# Mutating a nanobody against a Ferroglobus DsrE family protein

The target was a DsrE family protein from the archaeon Ferroglobus. Its site was a largely hydrophobic surface of helices, with neighbouring loops and acidic side chains.

Target sequence: MKNVSVIFHSGSYDRVHHGLSIALSALLMGGKAKLYFTHASLKYVKKGVKPSEKIVVEGDEYYAERYVSSVEEGHVEKLEEMIRYCKEVGAEIYACPASMAMLNISRDELIDEVDEVIGLSDFINRSKDFDLIFI

Starting nanobody: QVKLQQSGGGLVQPGGSLRLSCAASESFSELSIQGWYRQAPGNQRELVATITGSGSTNYADSVKGRFTISRDNAKNTVYLQMNNLEPGDTAVYYCNLLALDPRGRYGLYWGQGTQVTVSS

Modelled complex:
């Protein structure tokens, strides 16, 4: 069984969604998952507008249009649902305080699914014997 | 629609035992995970234990060694055996199921909740 720790850096909806899919797959197979939101990905754990209401996909314009259409048509789960699913089946979810300071985000502005605000060194230490994935 | 029906629970003295049951109204994919969660008044819901379709289990540290999650596939039922109960275990307990449907979409289903009270 694989234990995965995913560090999210990207602000691209499709990349973050896929990182959540990796974590959920590990959980469904009996592994553990830790999720760490940093930099542009912090917008996905901020209270307010749901990610699926304002989908940003980086890259090729045709690909981005197809991806957005797939989410709207119900072929791809909403990102906020994926976060909730991960949390509900045991993922640990963390946010980076340095990134929060850079973006002027306070703890009160984070969604309830975020368990703790911890530094990168702490997250890496907690991820001992986990496969570390950067997205 | 999958429905989860919970049973068990009730009032028990410290040190006692209870067994919670959660029966699903129909069978579903082995790519699934079921769990028990609890919520005391004024607190967030917390994970207690999970079991995957393959039988792998995980437990919250606060219940390790005291609680056991198990599943009877023939009855589509998951159980939580709770031993050496403490007043801190008092909460409403919820079971859930996350499973893939035939189209490859996740569905998350919750039971109705059952009260567990540990008191003299």
């Amino acid at each position: 069984m694989k234990n995965v720790s995913v560090i999210f850096h990207s602000g691209s909806y499709d990349r973050v969604h896929h990182g959540l899919s990796i974590a959920l797959s590990a959980l469904l197979m009996g592994g553990k998952a830790k999720l760490y939101f940093t930099h542009a990905s912090l917008k996905y754990v901020k209270k307010g507008v749901k990610p699926s209401e304002k989908i940003v996909v980086e890259g090729d314009e045709y690909y981005a249009e197809r991806y957005v259409s797939s989410v709207e048509e119900g072929h791809v789960e909403k990102l906020e649902e994926m976060i909730r699913y991960c949390k509900e089946v045991g993922a640990e979810i963390y946010a980076c305080p340095a990134s929060m300071a850079m973006l002027n985000i306070s703890r009160d502005e984070l969604i309830d699914e975020v368990d703790e605000v911890i530094g990168l060194s702490d997250f890496i230490n907690r991820s001992k014997d986990f496969d570390l994935i950067f997205i | 629609q999958v429905k989860l029906q919970q049973s068990g629970g009730g009032l028990v003295q410290p040190g006692g035992s209870l067994r919670l049951s959660c029966a699903a109204s129909e069978s579903f994919s082995e790519l699934s995970i079921q769990g028990w969660y609890r919520q005391a008044p004024g607190n967030q819901r917390e994970l207690v234990a999970t079991i995957t379709g393959s039988g792998s289990t995980n437990y919250a540290d606060s219940v390790k060694g005291r609680f056991t999650i198990s599943r009877d596939n023939a009855k589509n039922t998951v159980y939580l055996q709770m031993n050496n109960l403490e007043p801190g275990d008092t909460a409403v307990y919820y079971c859930n199921l996350l499973a893939l449907d035939p189209r490859g979409r996740y569905g998350l289903y919750w039971g109705q909740g059952t009260q567990v009270t540990v008191s003299s």

Structures and outcomes alike were computed rather than measured, so every verdict on binding is a prediction from a modeled interface. Numbering runs sequentially along each chain, without an antibody scheme.

Initially, the nanobody's CDR3 loop lay against target L24, L28, E77 and Y85, while framework residues Y37 and W110 met target E88. Each step mutated the incumbent, the best design so far, and only improvements were carried forward.

## Step 1: L98->W

Binder L98, in CDR3, rested against target L24, Y85 and V89. Tryptophan improved predicted binding and joined the incumbent.

W98 contacted target L24, L28 and Y85, and the pose shifted. Binder Y37, L47 and T52 picked up target V89, G30 and M29, respectively, while hydrogen bonds to the backbones of target E88 and G74 disappeared. The broad indole ring probably suited this hydrophobic patch, though the repositioning may also have contributed.

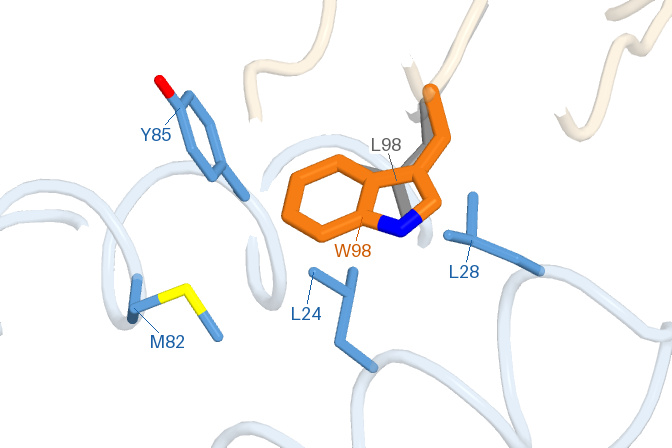
L98->W beside target L24, L28, M82 and Y85 (blue), with the old side chain (gray) overlaid on the pose of the new one (orange). Throughout, dashed lines are the polar contacts of just the one model drawn; the text counts only contacts that most of the models share.

## Step 2: I33->M

In CDR1, I33 touched target L28. Predicted binding fell sharply with methionine. M33 reached both L28 and M29 on the target, but binder T52 lost M29. A compact, branched side chain may have fitted better than a long, flexible one.

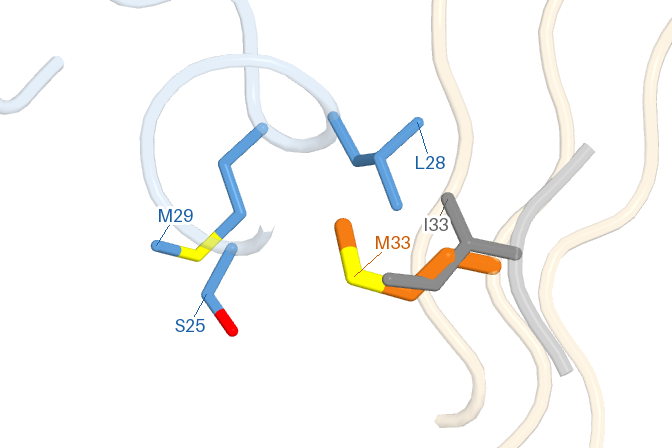
I33->M with target S25, L28 and M29.

## Step 3: S32->F and W98->F

CDR1 residue S32 had no lasting target contact, whereas W98 lay against target L24, L28 and Y85. The pair was expected to hurt binding. F32 found no steady partner and F98 lost Y85, suggesting that the smaller ring covered the patch less well, although either mutation could have been responsible.

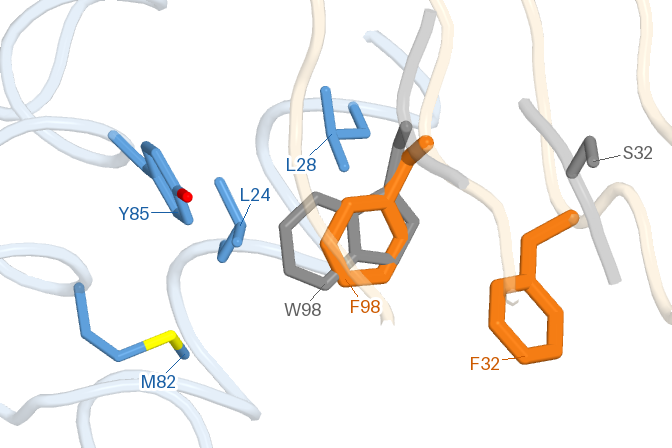
W98->F and S32->F with target L24, L28, M82 and Y85.

## Step 4: T52->A and G104->R

T52 in CDR2 contacted target M29, and G104 in CDR3 grazed target H75. Predicted binding was essentially unchanged, so the incumbent stayed. A52 still reached M29, now joined by binder I33, while R104 made no stable contact. Apparently little was gained or lost.

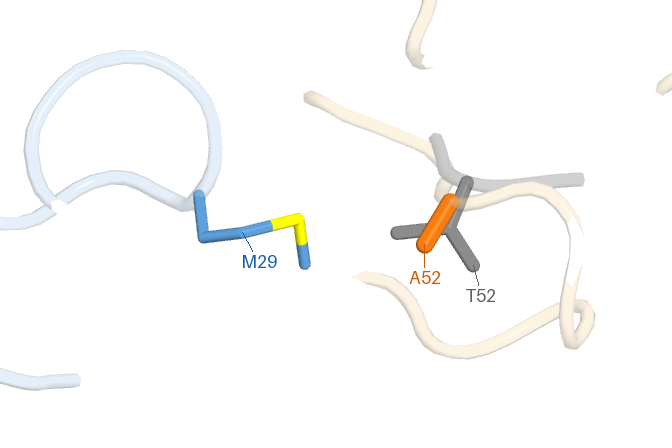
T52->A beside target M29.

## Step 5: R105->G and L108->F

Within CDR3, R105 touched target G74 and formed a salt bridge with E77, while L108 leaned on target Y85. Together, the mutations greatly reduced predicted binding.

G105 only brushed target H75. F108 spread across target L24, L28 and Y85, and binder W98 lost Y85. A loosened loop or competition between the rings could have explained the drop.

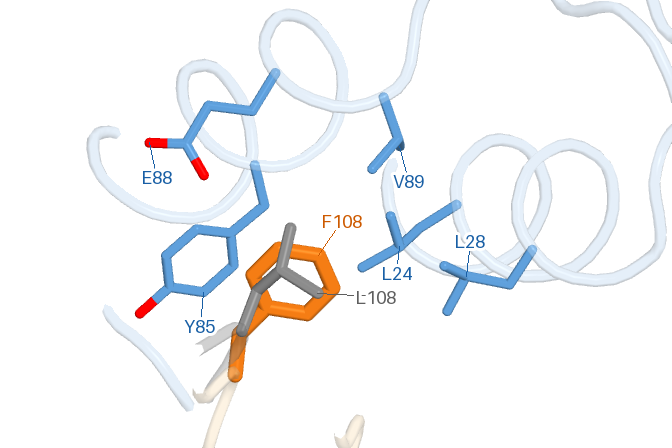
L108->F among target L24, L28, Y85, E88 and V89.

## Step 6: G104->I and G107->D

These CDR3 glycines lightly touched target H75 and Y85, respectively. Replacing both was expected to hurt badly. I104 remained marginal, and D107 hydrogen-bonded to Y85 but sat near target E77. Repulsion between the acids was a plausible cause, as was the loss of glycine's backbone freedom.

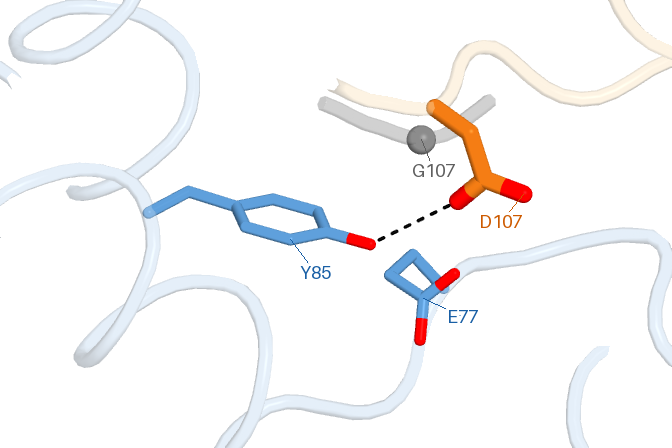
G107->D with target E77 and Y85.

## Step 7: L108->M

Binder L108 had target Y85 as its partner. Methionine reduced predicted binding. It added target L24 and V89, but binder R105 no longer nestled against target E77, nor binder W110 against E88. The extra reach seemed to come at its neighbours' expense.

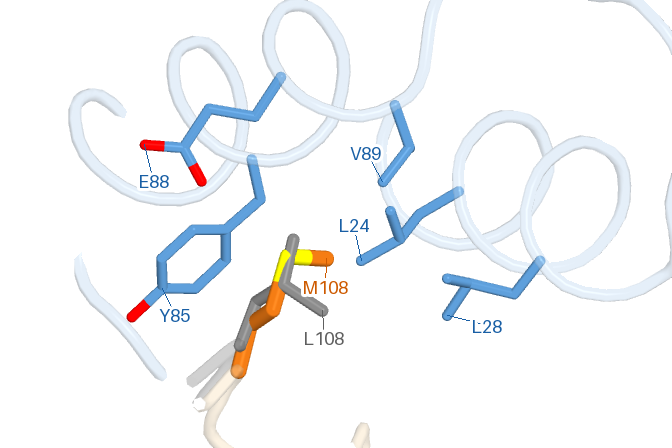
L108->M with target L24, L28, Y85, E88 and V89.

## Step 8: R105->Q and L108->M

The same methionine replaced L108 beside target Y85, while glutamine replaced R105 beside target G74 and E77. Predicted binding dropped steeply.

Q105 kept only G74. M108 contacted target L24, L28, Y85 and V89, and binder W110 again lost E88. Since this fared worse than methionine alone, glutamine probably added a cost, perhaps by letting go of E77.

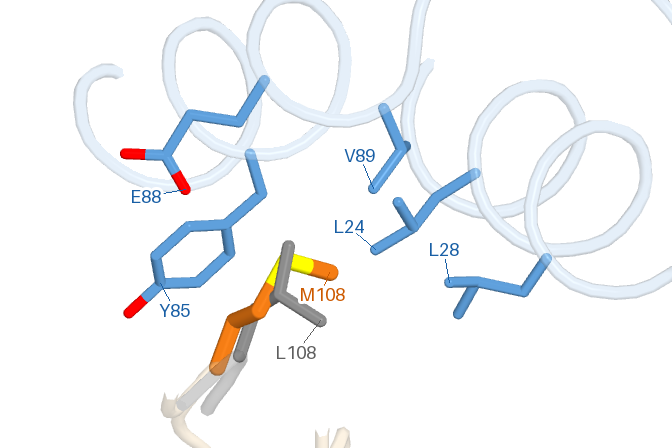
L108->M amid target L24, L28, Y85, E88 and V89.

## Step 9: N58->D and N96->A

N58 in CDR2 skimmed target M1, M29 and G30, and N96 in CDR3 skimmed target L28 and V89. The combination was expected to hurt severely. The nanobody could not be placed reliably, leaving no contacts to explain why.

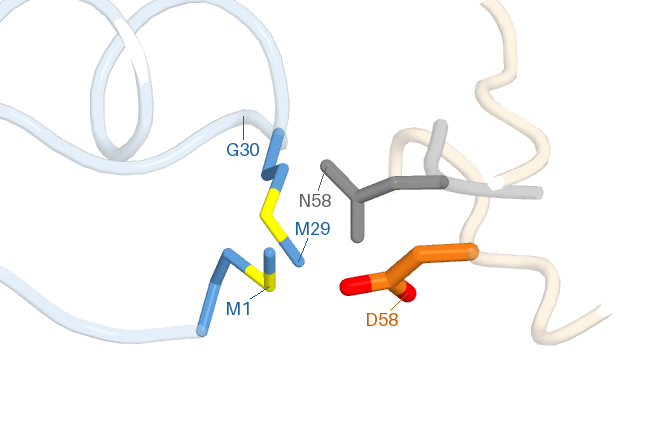
N58->D with target M1, M29 and G30.

## Step 10: R105->Y and G107->N

Binder R105 engaged target G74 and E77, and G107 was just within reach of target Y85. A large reduction in predicted binding followed their replacement.

Y105 settled on target H75 and V76, and N107 grazed H75 and E77. Binder R103 gained a hydrogen bond to H75, but binder L47, W98 and W110 each lost a contact. The loop may have favored H75 at a cost to the wider interface.

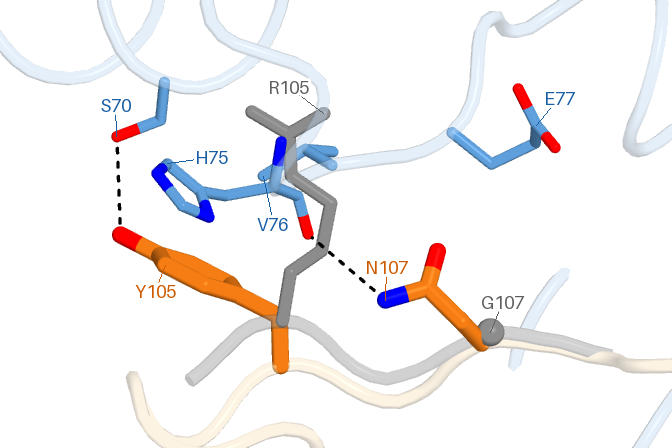
R105->Y and G107->N with target S70, H75, V76 and E77, the old binder overlaid on the new pose.

## Step 11: R105->I

Here R105, the salt-bridge partner of target E77, was mutated alone. Predicted binding held about level, and arginine stayed. I105 lay against target G74, H75 and E77, suggesting that close packing could stand in for the charge pair.

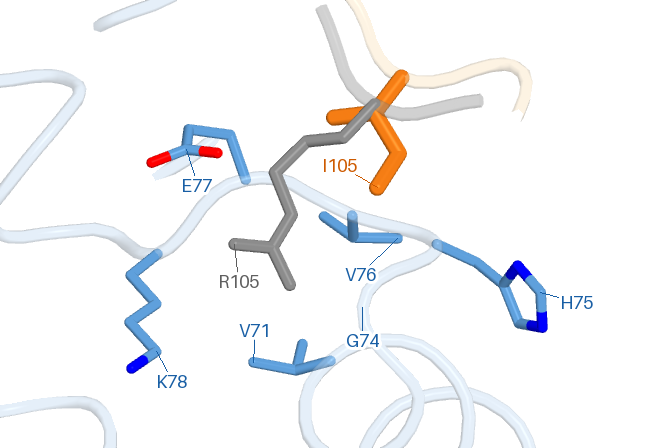
R105->I with target V71, G74, H75, V76, E77 and K78.

## Step 12: L108->F

Phenylalanine alone replaced the leucine resting on target Y85. It was expected to hurt binding. F108 added target L24, L28 and V89, and other contacts formed elsewhere, but binder R105 lost its packing against E77. As with methionine, a wider footprint may have disturbed the loop's fit.

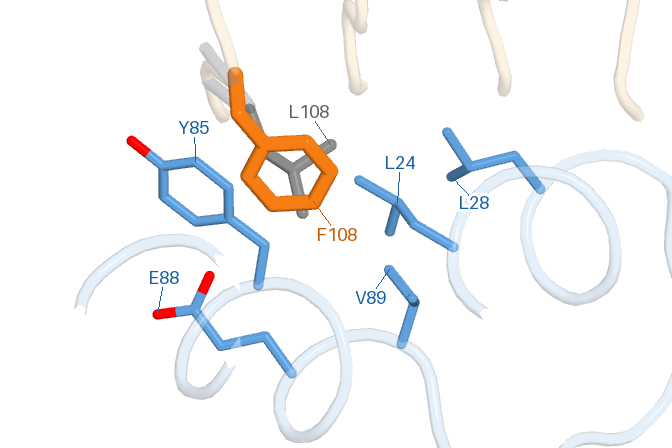
L108->F beside target L24, L28, Y85, E88 and V89.

## Step 13: R105->T

Threonine took the place of the arginine next to target G74 and E77. With predicted binding about the same, the incumbent stood. T105 hydrogen-bonded to the G74 backbone and touched E77, again implying that positive charge was dispensable here.

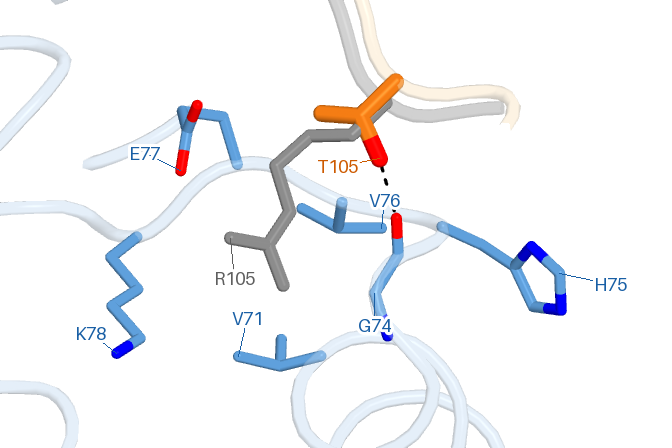
R105->T with target V71, G74, H75, V76, E77 and K78.

## Step 14: T52->V and Y106->K

Binder T52 sat against target M29, while Y106 in CDR3 by now only brushed target E77 and Y85. The pair was expected to help, and both entered the incumbent.

V52 kept M29, and K106 took over packing against E77 from binder R105. Valine plausibly suited the nonpolar methionine, and lysine the acidic glutamate, although no new salt bridge appeared. Neither mutation could be credited alone.

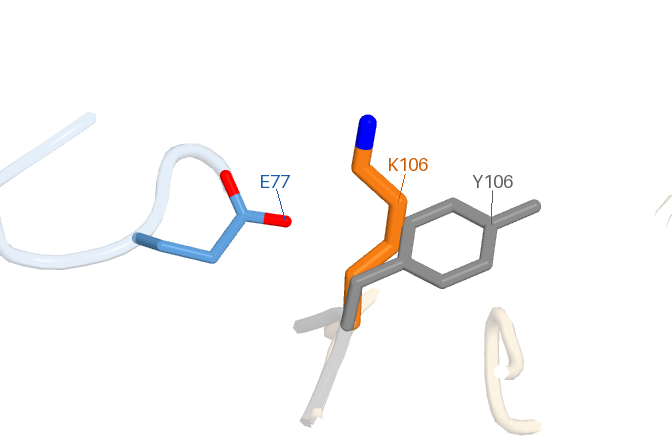
Y106->K beside target E77.

## Step 15: W98->F

In the new incumbent, W98 spanned target L24, L28, E77 and Y85. Shrinking it to phenylalanine reduced predicted binding. F98 retained all but E77, which suggested that tryptophan's greater reach mattered.

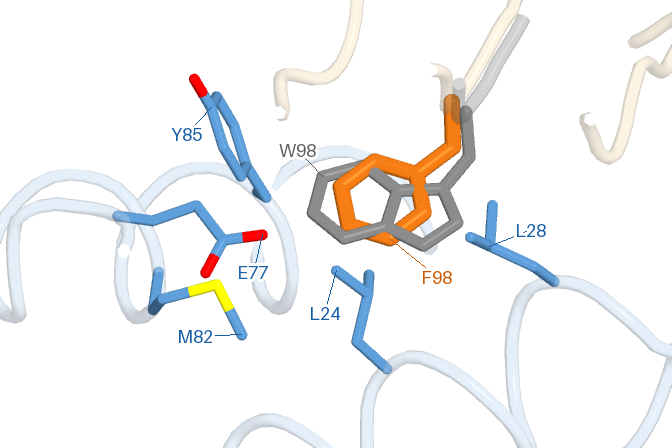
W98->F with target L24, L28, E77, M82 and Y85.

## Step 16: I33->M and K106->Y

Binder I33 contacted target L28, and K106 contacted target E77. Predicted binding declined when both changed. M33 held on to L28, while Y106 scarcely reached E77. That weaker contact may have mattered, but methionine had already been unfavorable alone.

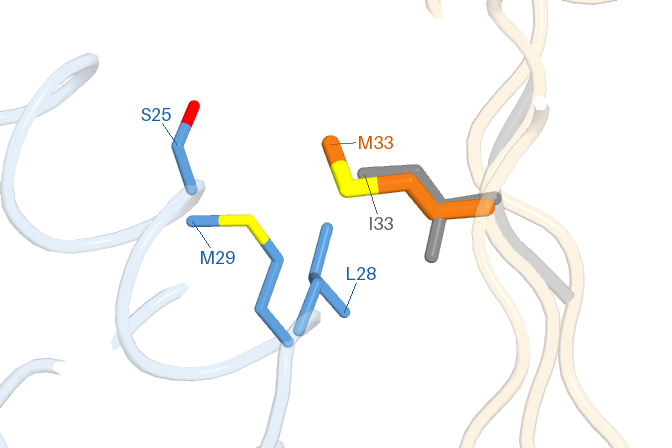
I33->M beside target S25, L28 and M29.

## Step 17: W98->F and K106->Y

Both original residues touched target E77, with W98 also covering target L24, L28 and Y85. This pairing was expected to hurt. F98 kept only L24 and L28, and Y106 grazed E77. Because the smaller ring alone had a similar effect, lysine's contribution remained unresolved.

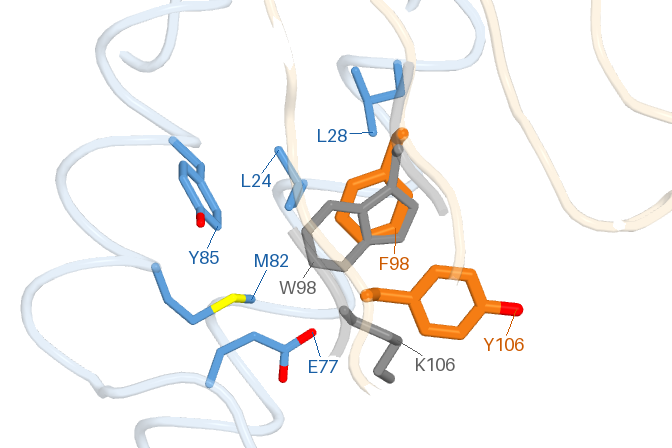
W98->F and K106->Y with target L24, L28, E77, M82 and Y85.

## Step 18: Q34->D

Q34, in CDR1, had no persistent target contact. Aspartate left predicted binding roughly unchanged and was not kept. It also found no partner, probably lying too far from the target to matter.

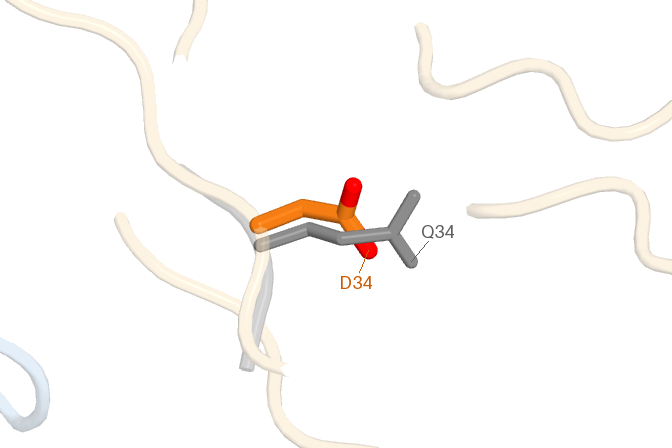
Q34->D, with no target residue near enough to draw.

## The resulting design

The best design combined L98->W, T52->V and Y106->K. Its predicted binding was greatly improved over the start, with moderate confidence in the modeled interface.

Final nanobody: QVKLQQSGGGLVQPGGSLRLSCAASESFSELSIQGWYRQAPGNQRELVATIVGSGSTNYADSVKGRFTISRDNAKNTVYLQMNNLEPGDTAVYYCNLWALDPRGRKGLYWGQGTQVTVSS

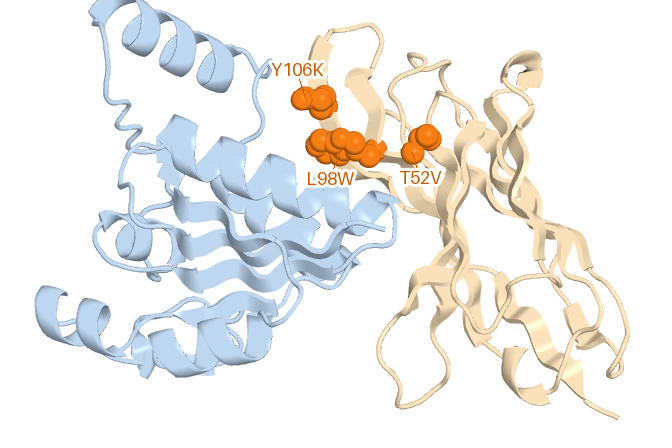
The final complex, with the target pale blue, the binder pale orange and the mutated side chains as orange spheres.

## What this target wants from a binder

The predictions favored a large aromatic at binder position 98, where tryptophan covered target L24, L28, E77 and Y85 and outperformed leucine and phenylalanine. Nearby, they preferred branched aliphatics: I33 on target L28 and L108 on target Y85. Binder V52 against M29 and K106 against E77 were favored as a pair. Position 105 accepted arginine, isoleucine or threonine, each able to contact the target loop around G74.

The rest of the modeled interface came from binder Y37 on target V89, L47 on G30, and hydrogen bonds from N58 to the M29 backbone and from W110 to E88.

The predictions argued against methionine at 33 and methionine or phenylalanine at 108, even when these touched more of the target. They also disfavored the double mutations that replaced G107, including one that put an acid near target E77, and the joint replacement of N58 and N96.